The target is the DUF3052 domain-containing protein from Mobiluncus.

Target sequence: MTTNDSAAKAQSQHKDLNDGLGFQPGEIVQEFYYDDDVDETLRDNIETLLGTQLVDEDYRDVSDGAIIWWRAEDGEVDDLADLLVDAAGNLDNGGLIWVLVPKAGAKNTVATQFVEEAAKTAGLRVLSSSHVSAQWLGIRLQSRGSNR

Starting minibinder: SERYERIAEKAEELAEEIEELLKNPEDEEAVEEANEKAHRAVRLLRRLRPRIIARGGPPRLPFAFGHPGKPRRRKVTPEDVEEFKELLEVVKQ

In silico complex, binder last:
């Protein structure tokens, strides 16, 4: 008797850099705090997967996910928590939020614990972390679902 | 809200620092520091957009400040600083 564990394998593959950060074609993903220090290759790969451009902070409709580029200079834990609340405010049920921080050792990095505390304050689940590019670490969060 | 006022206060400090740095346009280090501060100021302005819109400000931020999708670094100018200050006045109405 063999067990088909396709769901567990799909969850593991969503941790890989090659799975498009868990976003799917046709999804609307909102981007926060874009600037000239972002990884443009990573950004382009995400837009190619989605088949459309990322929407910016002015987007006021339902989104399926969000990406936040965060540097230490952008504020304290409570400031990130407020931004996470903004991102979650447009987000559909179970949508993913990726907080991208400069890698350890880089100027303006923050510890993973900084992001985890902000997520806890904002009421978001911390799912995983991964190196999403050579310069950026991603922390994957999930919004609370429709159980509200 | 107290949070918008705190963000606006940080943005005003940046605007003043940028203005002071630009008094020495021949100082390459001062200009580069002004540019770095301008990028941070634009990120703060994006956080203030709901207040700006609610108080009758422009529905979109001007393209002059490092617009997403066209990330070309350019030098901040005194005109950029005046535009930034005008938006902050809307926040403070």
């Amino acid at each position: 008797m063999t067990t088909n564990d396709s769901a567990a394998k799909a969850q593991s593959q969503h941790k890989d850099l090659n799975d498009g950060l868990g976003f799917q074609p046709g999804e609307i993903v909102q981007e926060f705090y874009y600037d000239d220090d972002v990884d443009e290759t990573l950004r382009d790969n995400i837009e190619t997967l989605l088949g459309t451009q990322l929407v910016d902070e002015d987007y006021r409709d339902v989104s399926d996910g969000a990406i936040i580029w965060w540097r230490a200079e952008d504020g304290e834990v409570d400031d990130l928590a407020d931004l996470l609340v903004d991102a979650a405010g447009n987000l559909d049920n179970g949508g993913l939020i990726w907080v991208l921080v400069p890698k350890a050792g880089a100027k303006n990095t923050v510890a993973t614990q900084f992001v985890e505390e902000a997520a806890k304050t904002a009421g978001l689940r911390v799912l995983s972390s991964s190196h999403v590019s050579a310069q950026w670490l991603g922390i994957r969060l999930q919004s609370r679902g429709s159980n509200r | 809200s107290e949070r918008y006022e705190r963000i606006a206060e940080k943005a005003e400090e940046l605007a003043e620092e940028i203005e002071e740095l630009l008094k020495n346009p021949e100082d390459e280090e001062a200009v580069e520091e002004a540019n770095e501060k301008a990028h941070r100021a634009v990120r703060l302005l994006r956080r203030l957009r709901p207040r700006i819109i609610a108080r009758g400000g422009p529905p979109r931020l001007p393209f002059a400040f490092g617009h997403p999708g066209k990330p070309r670094r350019r030098k901040v100018t005194p005109e950029d600083v005046e535009e930034f200050k005008e938006l902050l006045e809307v926040v403070k109405q």

Every structure and every effect on binding described here was computed, not measured in an experiment.

## Variant 1: R43H/R73Q

Binder R43, on helix 2, formed salt bridges with target D35, E73 and D74 and lay against Y33 and R71. The binder's loop residue R73 paired with target D36. Replacing both was predicted to be severely damaging, and no reliable pose emerged. Losing two positive charges beside acidic partners probably explained it, though their shares could not be separated.

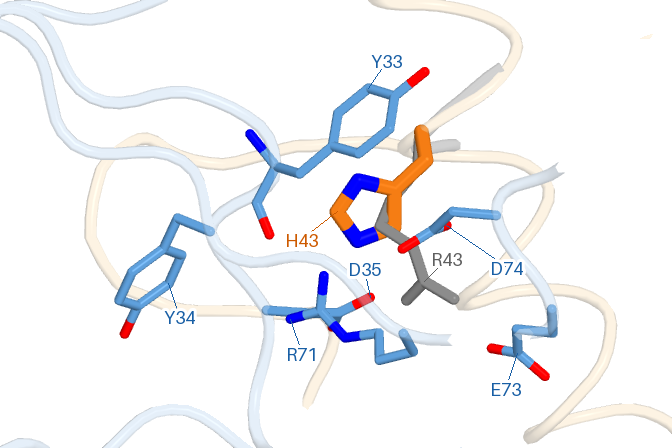
R43H overlaid on the earlier pose near target D35, E73 and D74, with the old side chain gray, the new one orange and target residues blue. Each close-up shows one of several predicted models, with close polar atoms joined by dashes; a bond that most other predictions lack is treated as absent in the text.

## Variant 2: K10I

On binder helix 1, K10 made a salt bridge with target D79. This single change was predicted to do great damage, leaving the binder without a dependable placement. Isoleucine cannot pair with a carboxylate, so that charge pair may have been an important anchor.

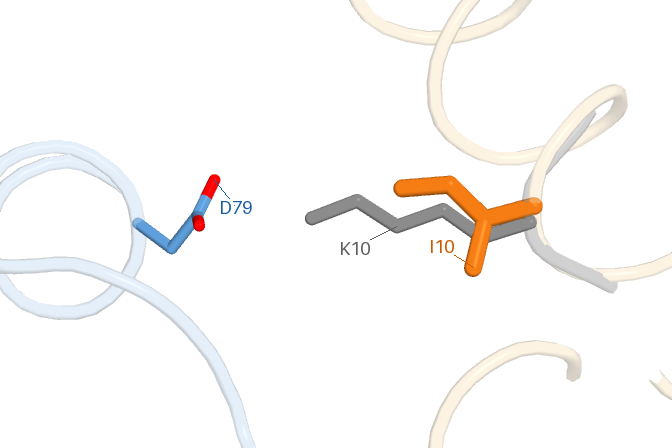
K10I overlaid on the earlier pose beside target D79.

## Variant 3: R46V

Binder R46, on helix 2, hydrogen-bonded to the backbone of target Y34 and formed a salt bridge with E57. Valine was predicted to be damaging. It touched target Y33 and E57 but made neither polar link, and binder R47 lost its hydrogen bond to Y33. Nonpolar contact was apparently a poor substitute.

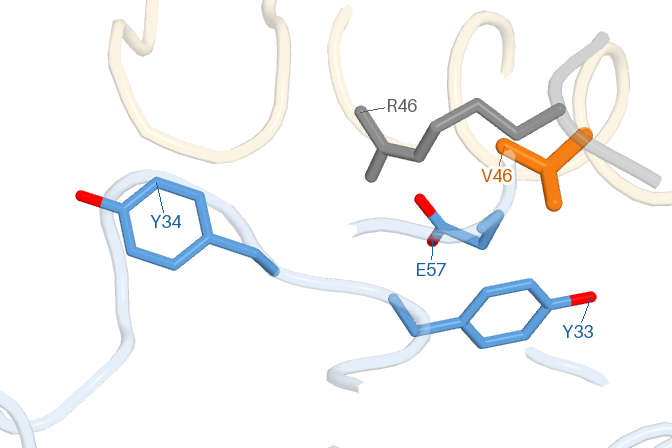
R46V with target Y33, Y34 and E57.

## Variant 4: R40I/R49K

Both changes fell on binder helix 2, where R40 rested against target E73 and R49 formed a salt bridge with D58. The pair was predicted to be advantageous and replaced the starting design as the incumbent.

I40 and K49 kept those same contacts. Elsewhere, binder R72 gained contact with target D36 and a salt bridge with E40, while binder R6 lost its bridge to D79. The gain could not be assigned to either change.

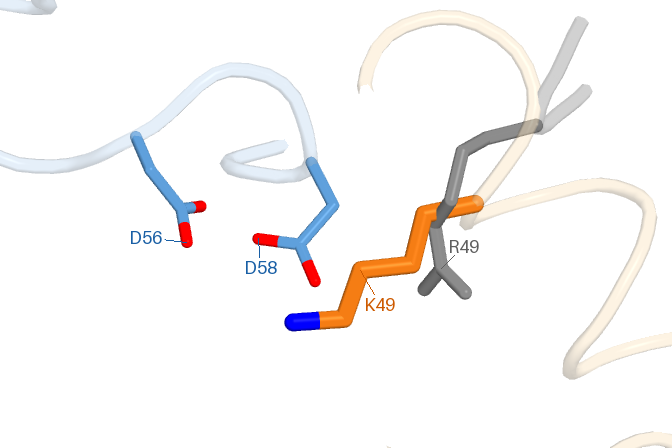
R49K with target D56 and D58.

## Variant 5: R47I/R73K

Binder R47, on helix 2, hydrogen-bonded to target Y33, leaned on Y33 and L83, and made a salt bridge with D86. Binder R73 had no stable partner in this incumbent. The prediction was heavy damage, with no trustworthy pose. R47I was the likelier cause, since it removed both a charge and a hydrogen bond donor from a busy position.

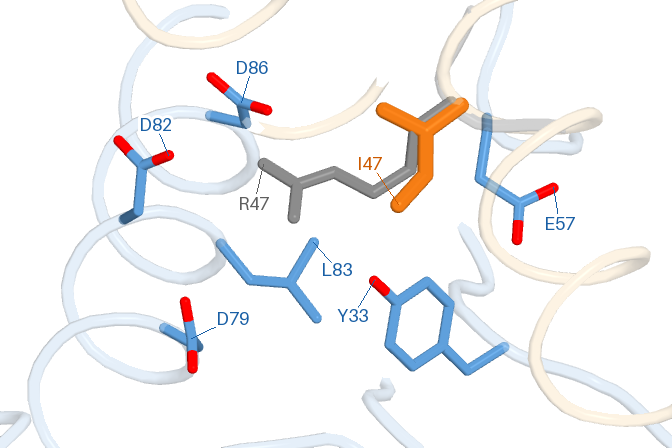
R47I overlaid on the earlier pose near target Y33, L83 and D86.

## Variant 6: L44K

L44, on binder helix 2, only grazed target Y33. Lysine here was predicted to be advantageous, and this variant became the incumbent. K44 donated a hydrogen bond to the backbone of target D74, although binder R72 stopped resting on D36. A long, positive side chain probably suited these acidic surroundings better than an underused leucine.

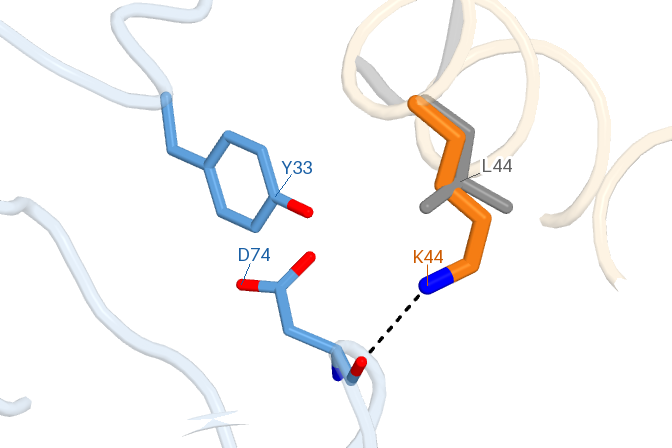
L44K with target Y33 and D74.

## Variant 7: K44V/R47S

Binder K44 held the backbone of target D74, while R47 engaged Y33, L83 and D86. Changing the two together was predicted to be highly damaging, and the model found no convincing pose. Both replacements are short and uncharged, so neither was likely to reach the former polar partners.

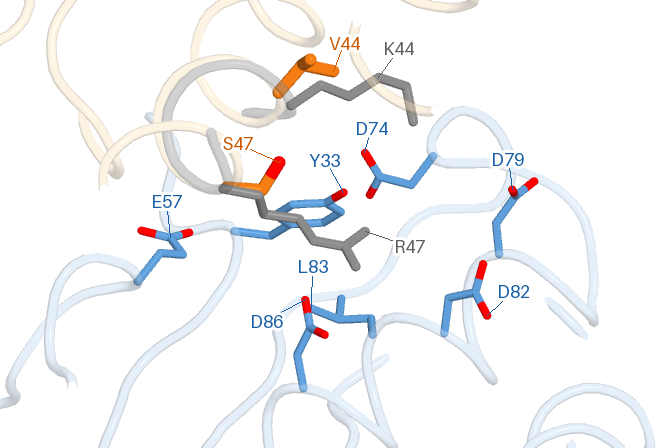
K44V/R47S overlaid on the earlier pose near target Y33, D74, L83 and D86.

## Variant 8: R46M/R47P

Binder R46 linked to target Y34 and E57, and its neighbor R47 to Y33, L83 and D86. The double change was predicted to be damaging. M46 still touched E57, and P47 lay against Y33, E57 and L83, but the hydrogen bonds and salt bridges of both positions vanished. That loss probably mattered, and proline may also have strained the helix.

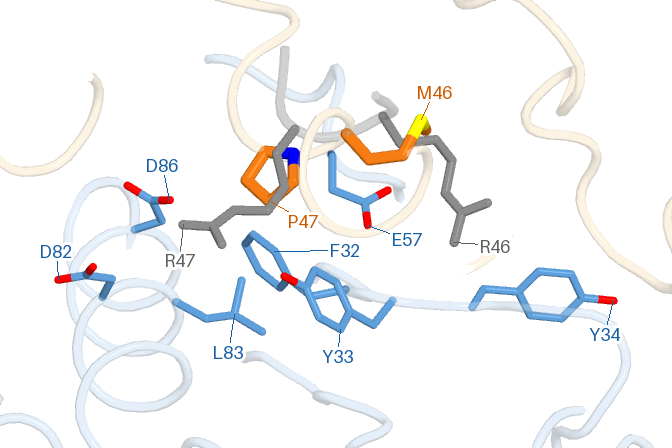
R46M/R47P with target Y33, Y34, E57, L83 and D86.

## Variant 9: I7L/K49R

I7, on binder helix 1, had no lasting target contact, and K49 by now touched target D58 without a salt bridge. Predicted to be advantageous, this combination took over as the incumbent, with I40 and K44 retained.

The restored R49 bridged to D58 again, L7 brushed target Y33, and binder R3 gained contact with target V85. Either the recovered charge pair or a subtle adjustment of helix 1 could have contributed.

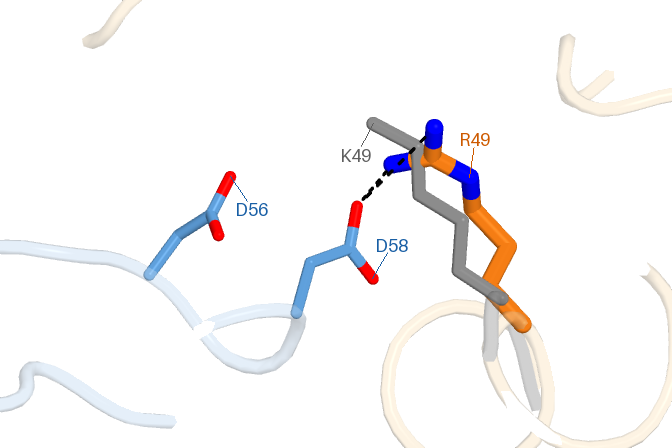
K49R with target D56 and D58.

## Variant 10: R6Y/K44L

Binder R6, on helix 1, now formed a salt bridge with target D82, and K44 bonded to the D74 backbone. The predicted damage from these changes was severe, and no credible pose remained. Earlier designs had docked with L44, which cast suspicion on the lost charge at position 6, although R6Y was not tested alone.

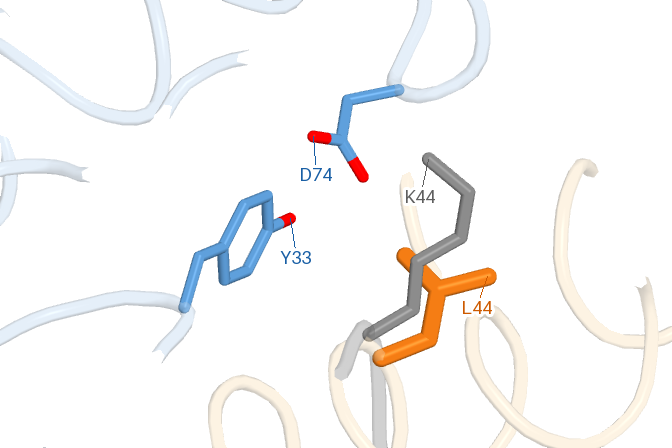
K44L overlaid on the earlier pose near target Y33 and D74.

## Variant 11: R43W/R47N

Binder R43 paired with target D35, E73 and D74, and R47 with D86, while both lay against Y33. This variant was predicted to be very damaging and could not be placed reliably. Bulky tryptophan and short asparagine are both neutral, so they likely left those acids without partners.

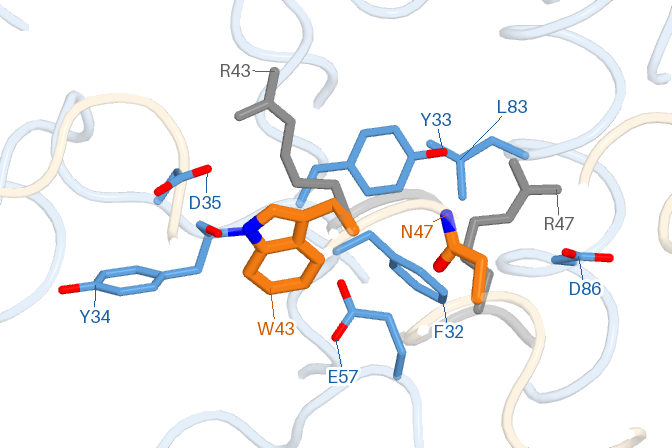
R43W/R47N overlaid on the earlier pose near target Y33, D35, L83 and D86.

## Variant 12: P68S

P68, in the binder's loop, sat against target Y34 and the target's own R43. Serine was predicted to be tolerated, and the incumbent stayed. S68 made no persistent target contact, suggesting that the proline's packing contributed little.

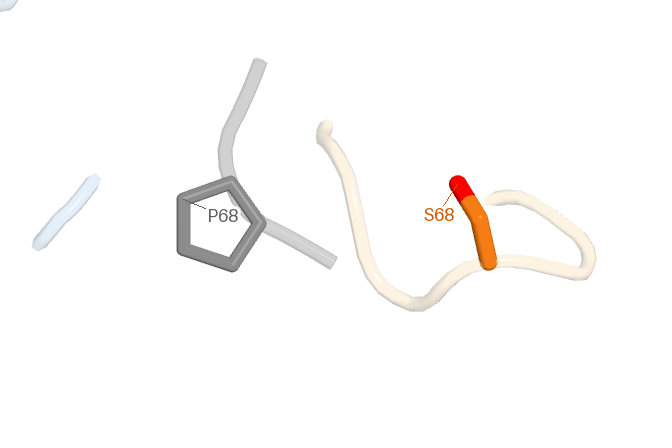
P68S, with the old binder overlaid on the new pose.

## Variant 13: R73K

In this incumbent, binder R73 again formed a salt bridge with target D36. The swap to lysine was predicted to be tolerated, with no real gain, and was not kept. K73 only skimmed D36, while target D35 gained contact with binder F65 and lost its packing against binder R43. The loop's bridge seemed dispensable, which supported blaming R47I in variant 5.

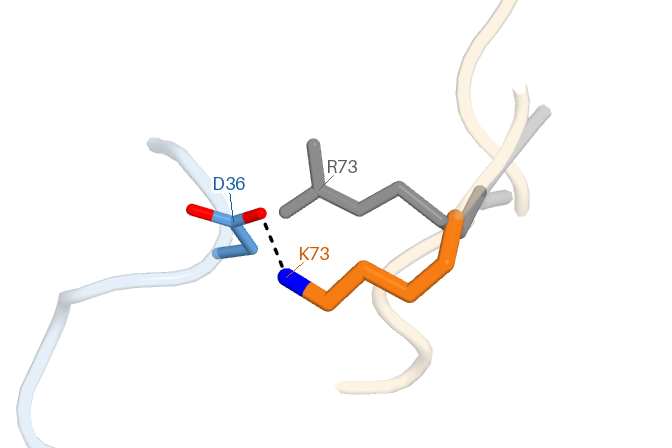
R73K beside target D36.

## Variant 14: R43I

This change affected only binder R43, with its bridges to target D35, E73 and D74. Isoleucine was predicted to be severely damaging, and the pose became unreliable. A short hydrocarbon side chain evidently could not satisfy that cluster of carboxylates.

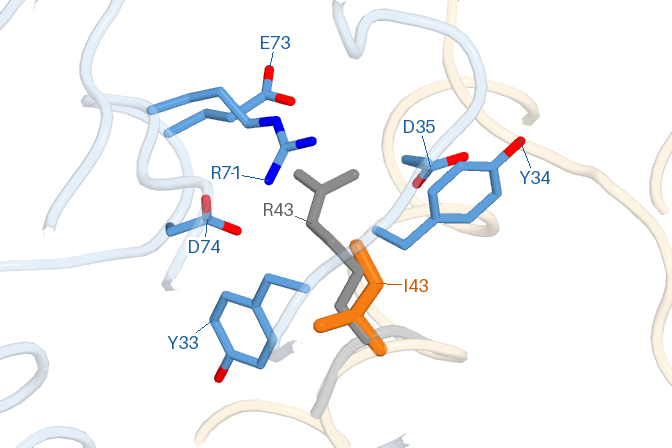
R43I overlaid on the earlier pose near target D35, E73 and D74.

## Variant 15: R43P

Proline was next to replace binder R43 between target Y33 and the acidic cluster. Major damage was predicted. The binder adopted a different pose, in which P43 touched target Y34 and D35. The missing salt bridges probably released the original orientation, perhaps aided by distortion of the helix.

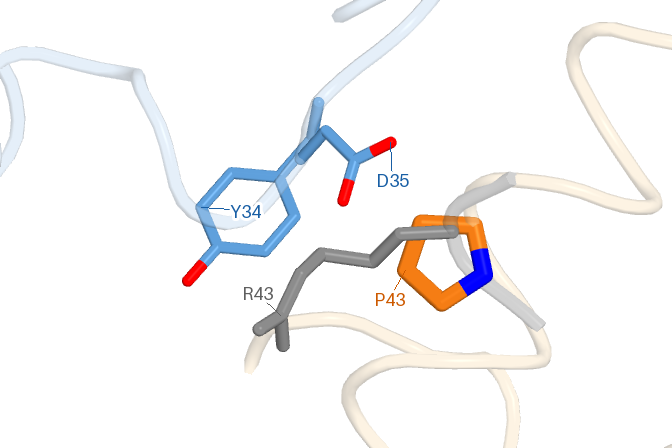
R43P with target Y34 and D35, the old binder overlaid on the new pose.

## Variant 16: H39Y/R43N

H39, on binder helix 2, hydrogen-bonded to target D35, which was also a partner of binder R43 one turn away. Together, the changes were predicted to be strongly damaging. The binder docked differently, with both new residues against target Y34. Losing the arginine could have sufficed, so the effect of H39Y remained unknown.

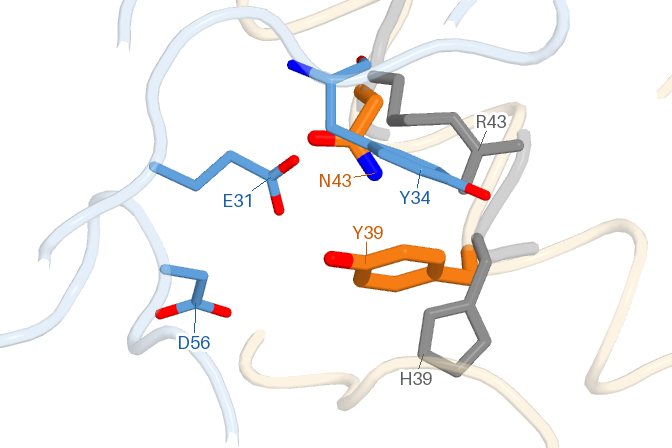
H39Y/R43N with target E31, Y34 and D56, the old binder overlaid on the new pose.

## Variant 17: R43K/G69V

Binder R43 bridged to target D35, E73 and D74, and loop residue G69 made a backbone hydrogen bond to target Y34. The pair was predicted to be damaging, though less so than the other variants at position 43.

K43 kept the bridges to D35 and D74 but missed E73. V69 preserved the backbone bond, while binder P71 replaced P68 against Y34 and also touched D35. Keeping the charge probably softened the loss, but lysine lacks arginine's broad hydrogen-bonding head, and the loop change may have contributed too.

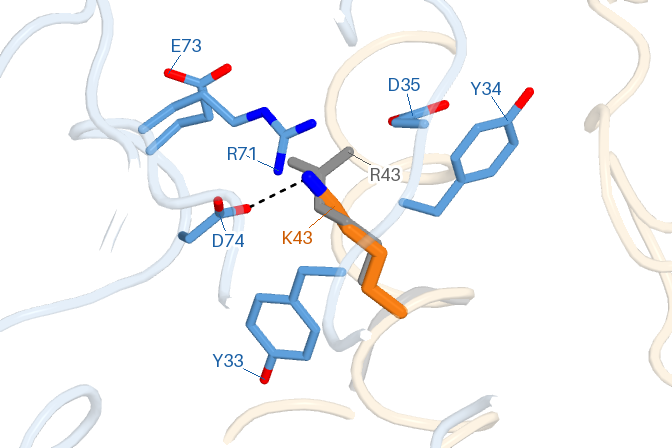
R43K with target Y33, D35, E73 and D74.

## Variant 18: L7A/P68L

Binder L7 lightly touched target Y33, and P68 rested on target Y34 and R43. These changes were predicted to be damaging. Neither new residue held a target contact. Binder R47 lost its hydrogen bond to Y33 while gaining contact with D82, and binder P71 settled against Y34. Since serine had been tolerated at 68, the smaller residue at 7 or leucine's bulk in the loop seemed likelier causes than losing proline itself.

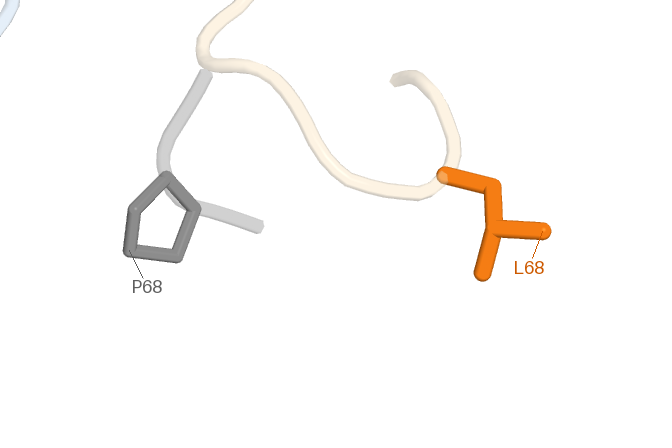
L7A/P68L's loop change, P68L, with the old binder overlaid on the new pose.

## The resulting design

Variant 9 was the best overall, differing from the start by I7L/R40I/L44K. It was predicted to bind far better than the starting design, with a confidently modelled interface.

Final sequence: SERYERLAEKAEELAEEIEELLKNPEDEEAVEEANEKAHIAVRKLRRLRPRIIARGGPPRLPFAFGHPGKPRRRKVTPEDVEEFKELLEVVKQ

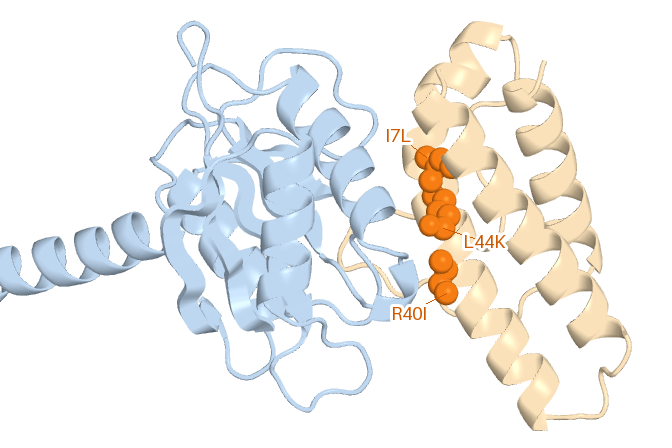
The final complex, with the target pale blue, the binder pale orange and side chains that differ from the start shown as orange spheres.

## What this target wants

The predictions favored positive side chains placed to meet the target's many acids. On binder helix 2, that meant arginine at 43 for target D35, E73 and D74, at 46 for E57 and the Y34 backbone, and at 47 for Y33, L83 and D86. Lysine was favored at 44, reaching the D74 backbone. On helix 1, K10 opposite target D79 appeared essential, and R6 opposite D82 was probably important.

Other positions looked more forgiving. The best design used arginine at 49, leucine at 7 and isoleucine at 40, though none was tested alone, and the loop accepted serine at 68 or lysine at 73. Above all, the predictions argued against trading the central charged residues for hydrophobic, short or helix-breaking ones, even when the replacement still touched the target.